# Mutating an antibody Fv against the mRNA interferase RelE/StbE

The starting design is an antibody Fv that sits across a helical face and a neighbouring strand of its target, the mRNA interferase RelE/StbE from Actinomycetes. All structures and changes in binding here come from computation, not measurement.

Target sequence: MTYEIIWEPRATNAALRFLKDDPVGLSAVYETVDTLAAEPRPANSIPYGSDDVLRLHIGDYRILYLIDDDVIRILVTHLGRVT

Starting design: VH: EVQLVQSGAEVKKPGESLKISCKGSGYTKGPQDIGWVRQMPGKGLEWMGIIIAAINFIRYSPSFQGQVTISADKSITTAYLQWSSLKASDTAMYYCARLVSLKNGIDLHWGQGTLVTVSS VL: DIVMTQTPLSSPVTLGQPASISCRSSQSLVDSKGRNWLYWLQQRPGQPPRLLIYEASKRASGVPDRFSGSGAGTDFTLKISRVEAEDVGVYYCMQDLDFTWTFGGGTKVEIK

The predicted pose of the binder on its target:
């Protein structure tokens, strides 16, 4: 079962802002997010208020995403960087 | 080894549709920002637009907005450029290109080009 | 749109002599961190373009050191210190400040 990955505009805009400065770091983010299509709840993903809202750490980045099991979709809702 | 492989040359008539492709091979990682570039016979390079499929981002050059459609498949390994109705003035070489991020640098990889000929 | 103006249009040059190509942008290509988002490309006859210089002055992998870029802001220069036969082709500047690419009109380098 393969989930469709959708980036919400706020997360897309954040990725664009980071991309000029850290393309290698964003590559790691994209690659990791892509793996969620096959495994939406990996062991290193942390529930964030509910079982369907999760946070994942990728290097200096943190993403927040929502799993919708009814339509087999993942929404990437936030992307941030700690530095 | 990273390569961009484009679909083969096309000979079309005005009013026909066309969709050409640009497939990345040898990629294991990286942003998937694919730019499309037109080169008319004997002329310079013209940017048509860019897609970053992994984050749902597409931007067109104003000269090409509404004239072509840029898309990618869900696996983000193949980008497409398509026309709903070709004109003779669309006769050109079409390149795709990708910015590739290295640890200490940038490279710009180019496909081999797709020659599109539109004539009656 | 950012307009990129290249001069000269044609640069016939004696083998072993230097060549210099100028590129001017209608807007500054400097980002908030002082980086210049200016590229130089080479297109040999019948070939796709290839990257020579990025960030105005940094050589891409495998580019000979006879190619050098300089300049900042709106004015940029590509220099070939000693032109070789393999350097025949058309050279373009390109900007990528905000995910929109704009090319200069091209400069043809040829051996006279």
């Amino acid at each position: 079962m393969t989930y469709e990955i959708i980036w919400e505009p706020r997360a897309t805009n954040a990725a664009l802002r980071f991309l000029k400065d850290d393309p290698v770091g964003l590559s790691a983010v994209y690659e990791t997010v892509d793996t969620l299509a096959a495994e939406p709840r990996p062991a290193n993903s942390i529930p964030y208020g509910s079982d369907d809202v999760l946070r994942l750490h990728i290097g200096d980045y943190r993403i927040l995403y929502l799993i919708d099991d009814d339509v087999i979709r993942i929404l990437v809702t936030h992307l941030g960087r700690v530095t | 080894e990273v390569q961009l492989v484009q679909s083969g040359a096309e000979v079309k008539k005005p009013g026909e549709s066309l969709k050409i492709s640009c497939k990345g091979s040898g990629y294991t990682k990286g942003p998937q920002d694919i730019g499309w570039v037109r080169q008319m016979p004997g002329k310079g390079l013209e940017w048509m637009g860019i897609i970053i499929a992994a984050i749902n981002f597409i931007r067109y050059s104003p000269s090409f907005q509404g004239q072509v459609t840029i898309s990618a498949d869900k696996s983000i390994t193949t980008a497409y450029l398509q026309w709903s109705s070709l004109k003779a003035s669309d006769t050109a070489m079409y390149y795709c290109a990708r910015l590739v991020s290295l640890k200490n640098g940038i490279d710009l990889h180019w496909g081999q080009g797709t020659l599109v000929t539109v004539s009656s | 749109d950012i307009v990129m103006t290249q001069t000269p249009l044609s640069s016939p040059v004696t083998l072993g002599q230097p060549a210099s190509i100028s590129c001017r942008s209608s807007q500054s290509l400097v980002d908030s961190k002082g980086r210049n988002w200016l590229y130089w490309l080479q297109q040999r006859p019948g070939q796709p373009p290839r990257l020579l210089i990025y960030e105005a002055s940094k050589r891409a992998s495998g580019v000979p050191d006879r190619f050098s870029g300089s300049g900042a802001g709106t004015d940029f220069t590509l220099k070939i210190s000693r032109v070789e036969a393999e350097d025949v082709g058309v050279y373009y500047c390109m900007q990528d400040l905000d995910f929109t690419w704009t090319f200069g009109g091209g400069t043809k380098v040829e051996i006279k």

Binder residues are marked HC (heavy chain) or LC (light chain), and numbering runs sequentially along each chain.

CDR-H2 spans strand and helix. HC A54 and HC N56 hydrogen-bond to target W7, while HC I55 and HC F57 lie against target T12 and L16. The LC gathers around target K20 and D21: LC D96 forms a salt bridge with the lysine, and LC K33 and LC R35 pair with the aspartate, which also has the like-charged LC D31 nearby.

Each step mutates the reference, meaning the best design so far.

## 1. P to W at HC position 31

HC P31, in CDR-H1, rests against target L19 and Y30. For the tryptophan variant, binding is predicted to persist about unchanged, and the reference stays.

The indole only grazes target Y30, so its bulk adds no packing. The contacts do not explain why losing the proline's packing costs so little.

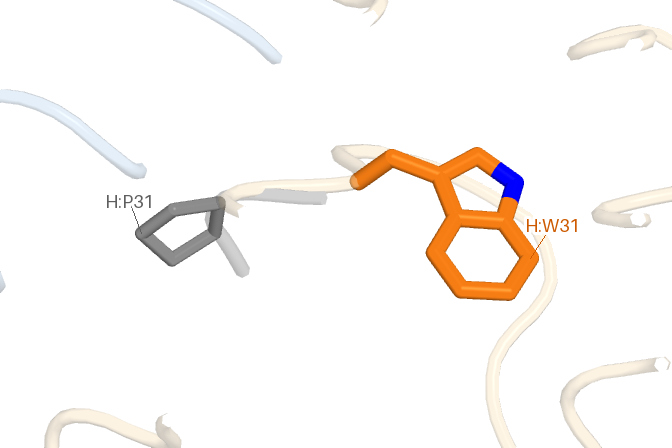
P to W at HC position 31, with the old side chain (gray) overlaid on the pose of the new (orange) and no target residue (otherwise blue) near enough to draw. Each close-up shows one of several predicted models, with close polar atoms joined by dashes; only those that persist from model to model count as bonds in the text.

## 2. L to F at LC position 97

LC L97, in CDR-L3, makes marginal contact with target K20. Phenylalanine is a predicted loss for binding and is dropped.

The variant has no reliable pose. A rigid ring may fit this loop poorly, but that is conjecture.

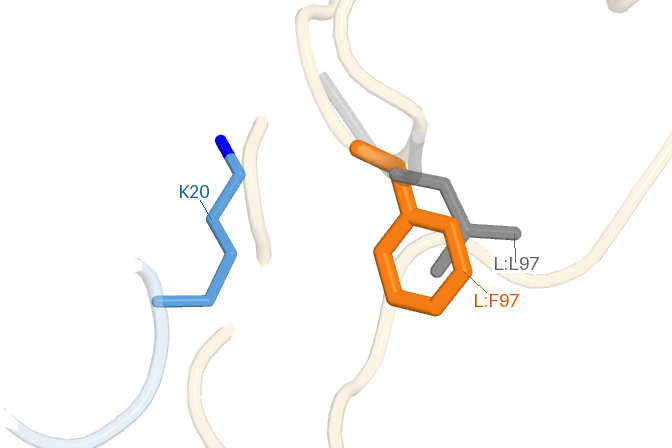
L to F at LC position 97, beside target K20.

## 3. N to S at HC position 56

HC N56, in CDR-H2, hydrogen-bonds to the backbone of target W7. Predicted binding by the serine variant far surpasses that of the reference, which it now replaces.

Serine keeps the bond and also packs against target W7. Its shorter side chain likely lets the loop settle snugly against the strand.

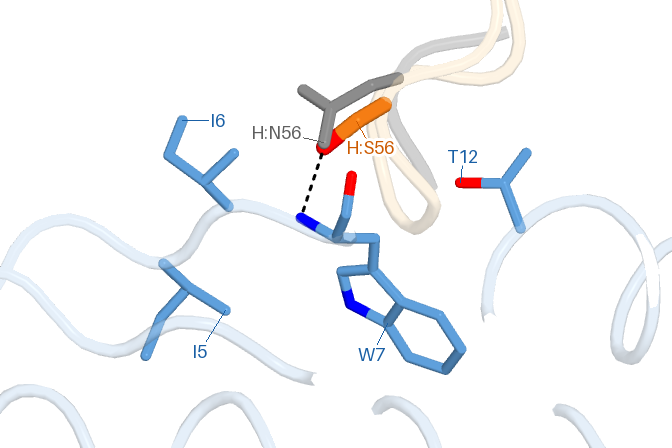
N to S at HC position 56, with target I5, I6, W7 and T12.

## 4. W to Y at LC position 37

LC W37, in CDR-L1, lies against target K20. The tyrosine variant is predicted to bind worse, so tryptophan stays.

Tyrosine still contacts target K20. Its smaller ring may cover less of the lysine's hydrocarbon stem.

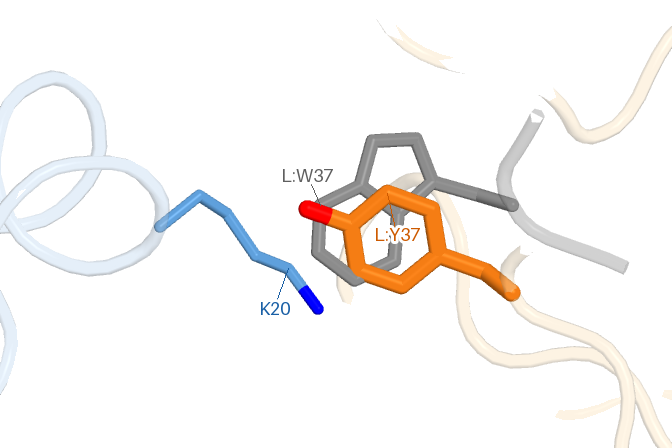
W to Y at LC position 37, beside target K20.

## 5. I to K at HC position 55

HC I55 nestles among target W7, T12, A15, L16 and Y30, with a backbone hydrogen bond to T12. Introduce lysine and the prediction is a steep decline in binding. Isoleucine stays.

No dependable pose emerges. The likely problem is burying a charge in a largely hydrophobic patch.

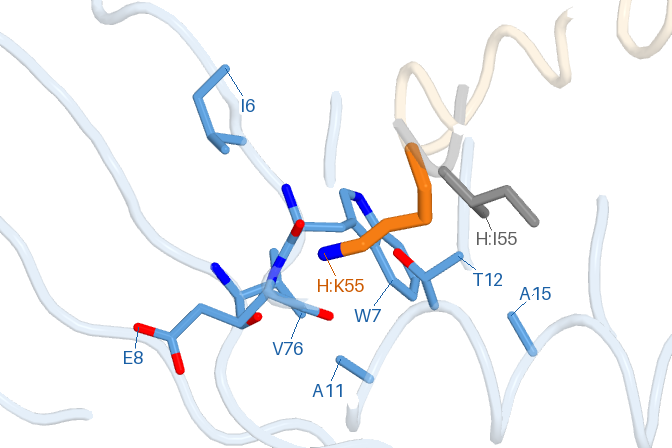
I to K at HC position 55, overlaid on the reference pose among target residues including W7, T12 and A15.

## 6. S to V at HC position 56

HC S56 touches target W7 and hydrogen-bonds to its backbone. For the valine variant, modelled binding deteriorates sharply, and serine is kept.

This variant cannot be placed with confidence. Valine has no hydroxyl for the bond, and its branched side chain may crowd the strand.

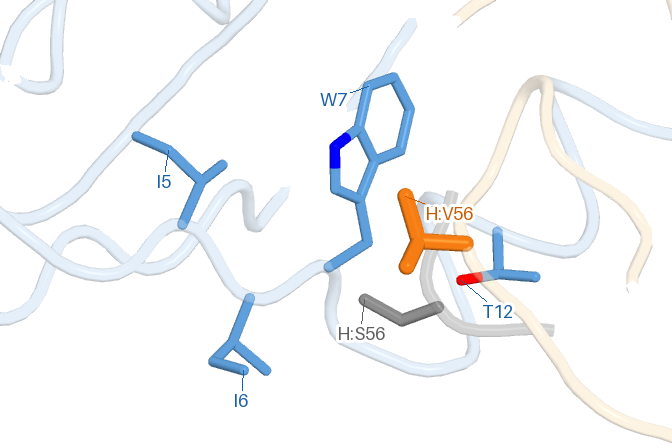
S to V at HC position 56, overlaid on the reference pose with target I5, I6, W7 and T12.

## 7. I to V at HC position 52

HC I52, in CDR-H2, only brushes target L16 and L19. Valine is a large predicted loss for binding and is not kept.

One carbon shorter, it makes no consistent contact with the target. Such light contacts hardly explain so large an effect; isoleucine may also brace the loop.

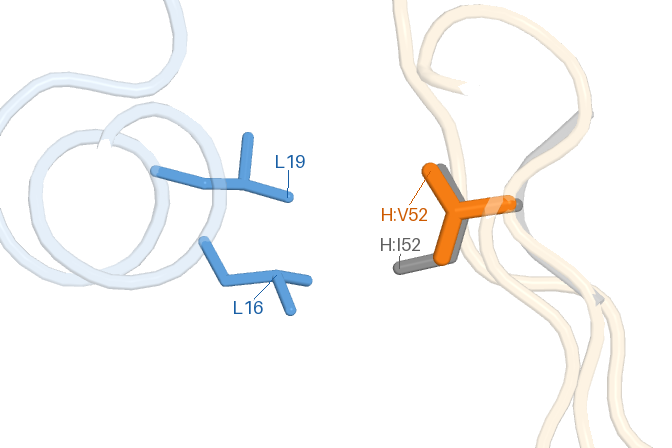
I to V at HC position 52, with target L16 and L19.

## 8. F to Q at HC position 57

HC F57 covers target T12 and L16, a helical turn apart. Computed binding by the glutamine variant trails far behind that of the reference, which stands.

Glutamine only skims both residues, and the binder shifts. HC P31 moves from target L19 and Y30 to P23 and V24, while HC A54 loses its backbone bond to target W7 and meets target S27. A flexible polar side chain seems unable to replace the ring as an anchor.

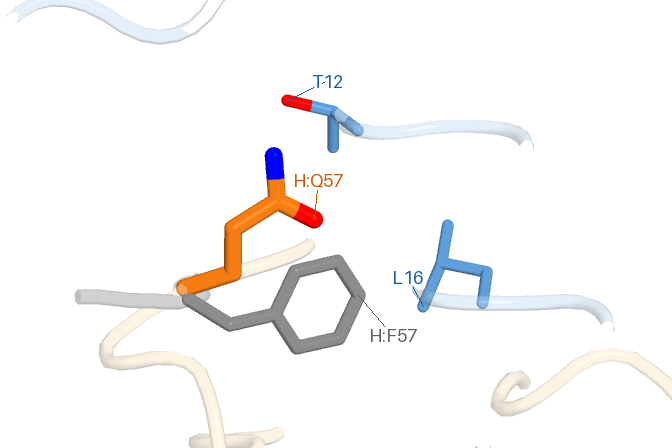
F to Q at HC position 57, with the old binder overlaid on the new pose beside target T12 and L16.

## 9. F to Y at LC position 99

LC F99, in CDR-L3, sits against target L16, L19 and K20. The tyrosine variant is expected to bind better and becomes the reference, carrying HC S56 with it.

The ring gives up target L19 but stays on L16 and K20, and a hydrogen bond forms to the L16 backbone. The added hydroxyl plausibly explains the gain.

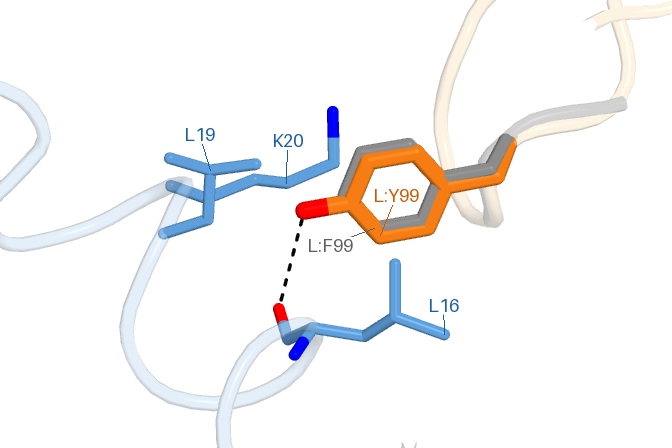
F to Y at LC position 99, with target L16, L19 and K20.

## 10. S to Q at HC position 56

HC S56 still packs against target W7 and bonds to its backbone. Introduce glutamine and what follows is a large predicted decline in binding. Serine remains.

Glutamine keeps the bond but leans on target I6 instead of W7. The bond alone therefore seems insufficient, and the longer side chain may spoil the close fit.

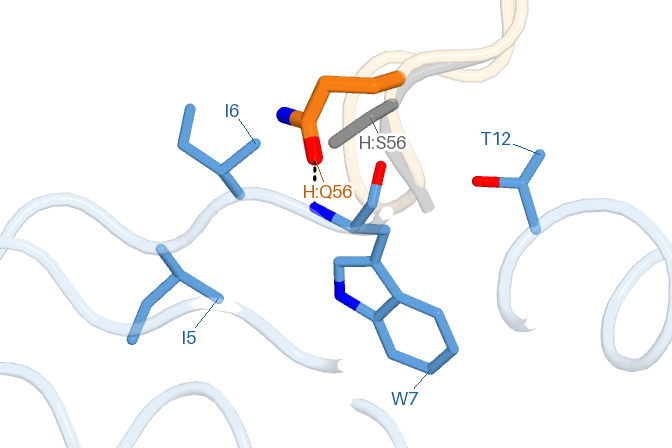
S to Q at HC position 56, with target I5, I6, W7 and T12.

## 11. S to E at HC position 56

This mutation puts an acid in place of the same serine beside target W7. For the glutamate variant, binding is expected to deteriorate greatly, leaving the reference unchanged.

The pose is uncertain. Glutamate shares glutamine's length, normally cannot donate a side-chain hydrogen bond, and is costly to remove from water; any of these could contribute.

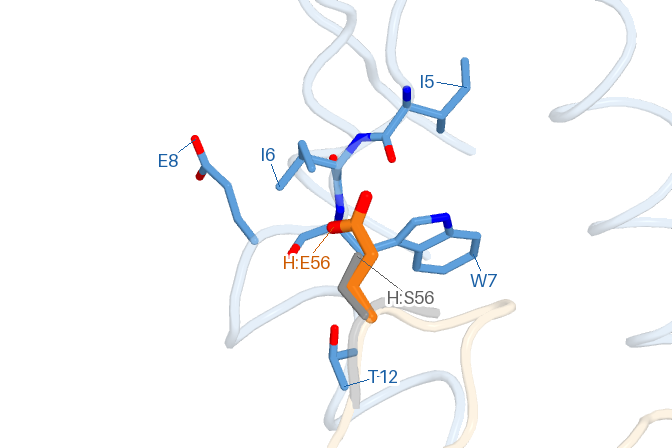
S to E at HC position 56, overlaid on the reference pose with target I5, I6, W7, E8 and T12.

## 12. F to L at HC position 57

The ring of HC F57 spans target T12 and L16. Leucine is a major loss for modelled binding and is set aside.

It holds only target L16, and the pose moves. HC P31 trades target L19 and Y30 for P23, HC I55 picks up both, and HC A54 loses its backbone bond to target W7. Hydrophobicity alone apparently does not suffice.

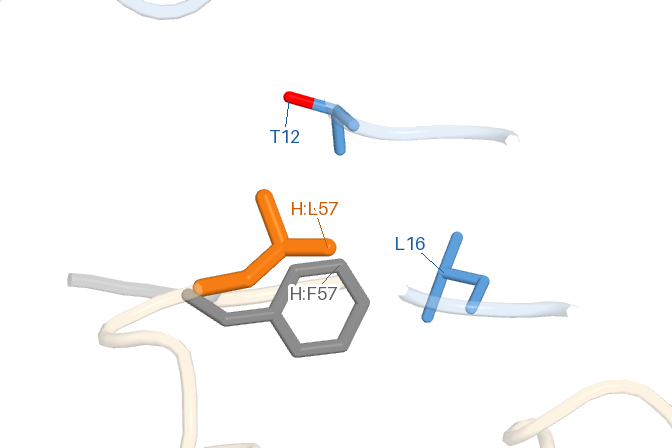
F to L at HC position 57, with the old binder overlaid on the new pose beside target T12 and L16.

## 13. F to I at HC position 57

Here a differently branched side chain replaces HC F57 over target T12 and L16. Predicted binding by the isoleucine variant falls far short of the reference, so phenylalanine stays.

Isoleucine scarcely reaches target T12, and the binder shifts again. HC P31 leaves target L19 and Y30 for P23 and V24, HC I55 gains target Y30, and the bond from HC A54 to target W7 breaks. Together, the substitutions here suggest that a broad, flat ring holds the pose.

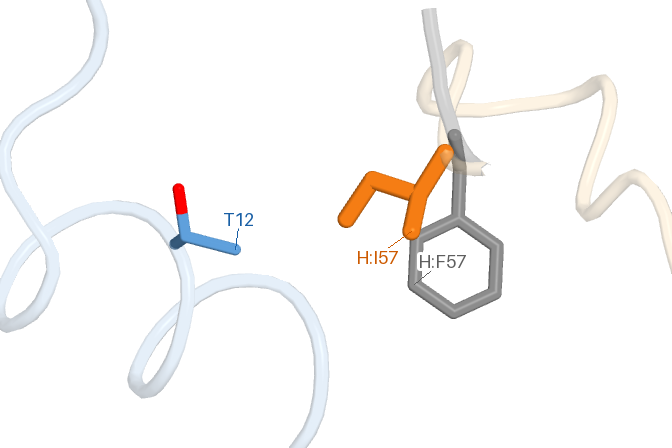
F to I at HC position 57, with the old binder overlaid on the new pose beside target T12.

## 14. W to L at LC position 37

LC W37 flanks target K20. The leucine variant is predicted to bind worse and is discarded.

Leucine hardly contacts the lysine. Elsewhere, HC I76 loses contact with target Y30, and LC K33 loses its salt bridge to target D21. LC D31 is no longer near that like charge, and HC K74 bonds to the target I5 backbone, but these apparently do not compensate. As with tyrosine, reduced cover for target K20 is a likely cause.

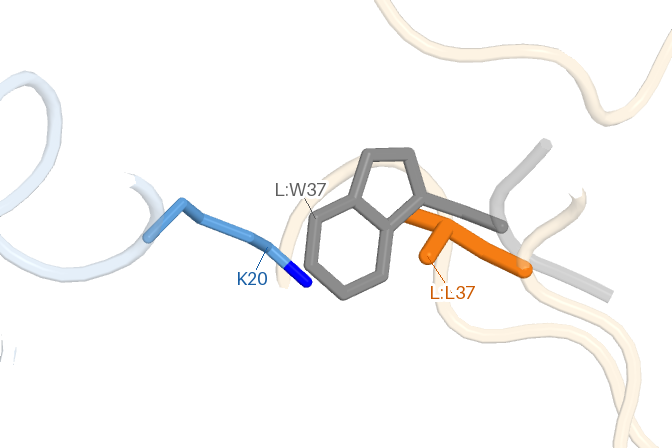
W to L at LC position 37, beside target K20.

## 15. S to F at HC position 101

HC S101, in CDR-H3, touches target P23. Introduce phenylalanine and the result is a predicted improvement in binding, making this variant the reference.

The ring reaches target L19 and K20 as well as P23. LC L97 gains a backbone hydrogen bond to target K20, and LC Y99 now contacts target L19. The fuller packing likely outweighs the loss of the salt bridge between LC K33 and target D21.

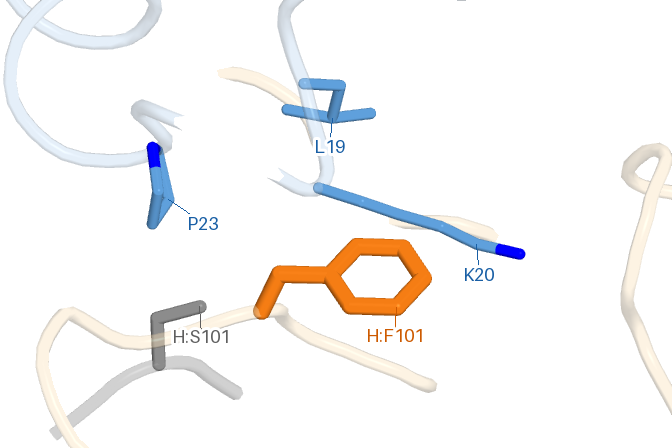
S to F at HC position 101, with target L19, K20 and P23.

## The final design and what the target favors

The best design carries N to S at HC position 56, F to Y at LC position 99 and S to F at HC position 101. It is predicted to bind far better than the start, and its interface is modelled with confidence.

Final design: VH: EVQLVQSGAEVKKPGESLKISCKGSGYTKGPQDIGWVRQMPGKGLEWMGIIIAAISFIRYSPSFQGQVTISADKSITTAYLQWSSLKASDTAMYYCARLVFLKNGIDLHWGQGTLVTVSS VL: DIVMTQTPLSSPVTLGQPASISCRSSQSLVDSKGRNWLYWLQQRPGQPPRLLIYEASKRASGVPDRFSGSGAGTDFTLKISRVEAEDVGVYYCMQDLDYTWTFGGGTKVEIK

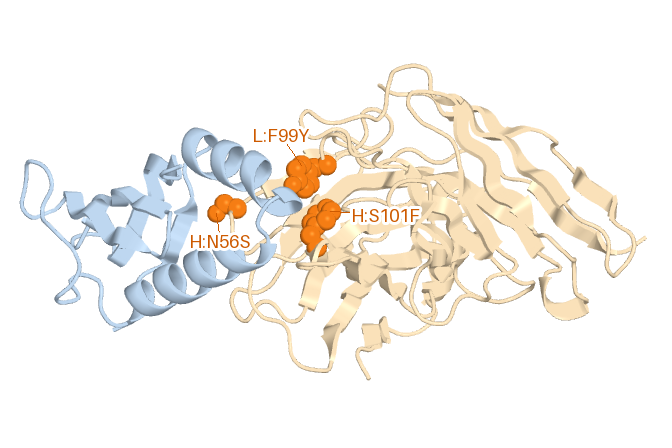
The final complex, with the target pale blue, the binder pale orange and the side chains that differ from the start as orange spheres.

The predictions favor a closely fitted CDR-H2 over target W7, T12, A15 and L16. That means isoleucine at HC positions 52 and 55, a small hydrogen-bonding serine at 56, and an aromatic phenylalanine at 57.

Around target L16 to P23, they favor large rings: tryptophan at LC position 37 against the lysine, tyrosine at LC position 99 bonding to the helix backbone, and phenylalanine at HC position 101. Salt bridges from LC R35 to target D21 and LC D96 to target K20 are retained, though no step tests them.

The largest predicted penalties come from shortening HC I52, putting lysine at HC position 55, replacing HC S56 with a branched or longer side chain, and removing the ring of HC F57. Smaller side chains at LC position 37 and phenylalanine at LC position 97 are also disfavored, while tryptophan at HC position 31 offers no predicted gain.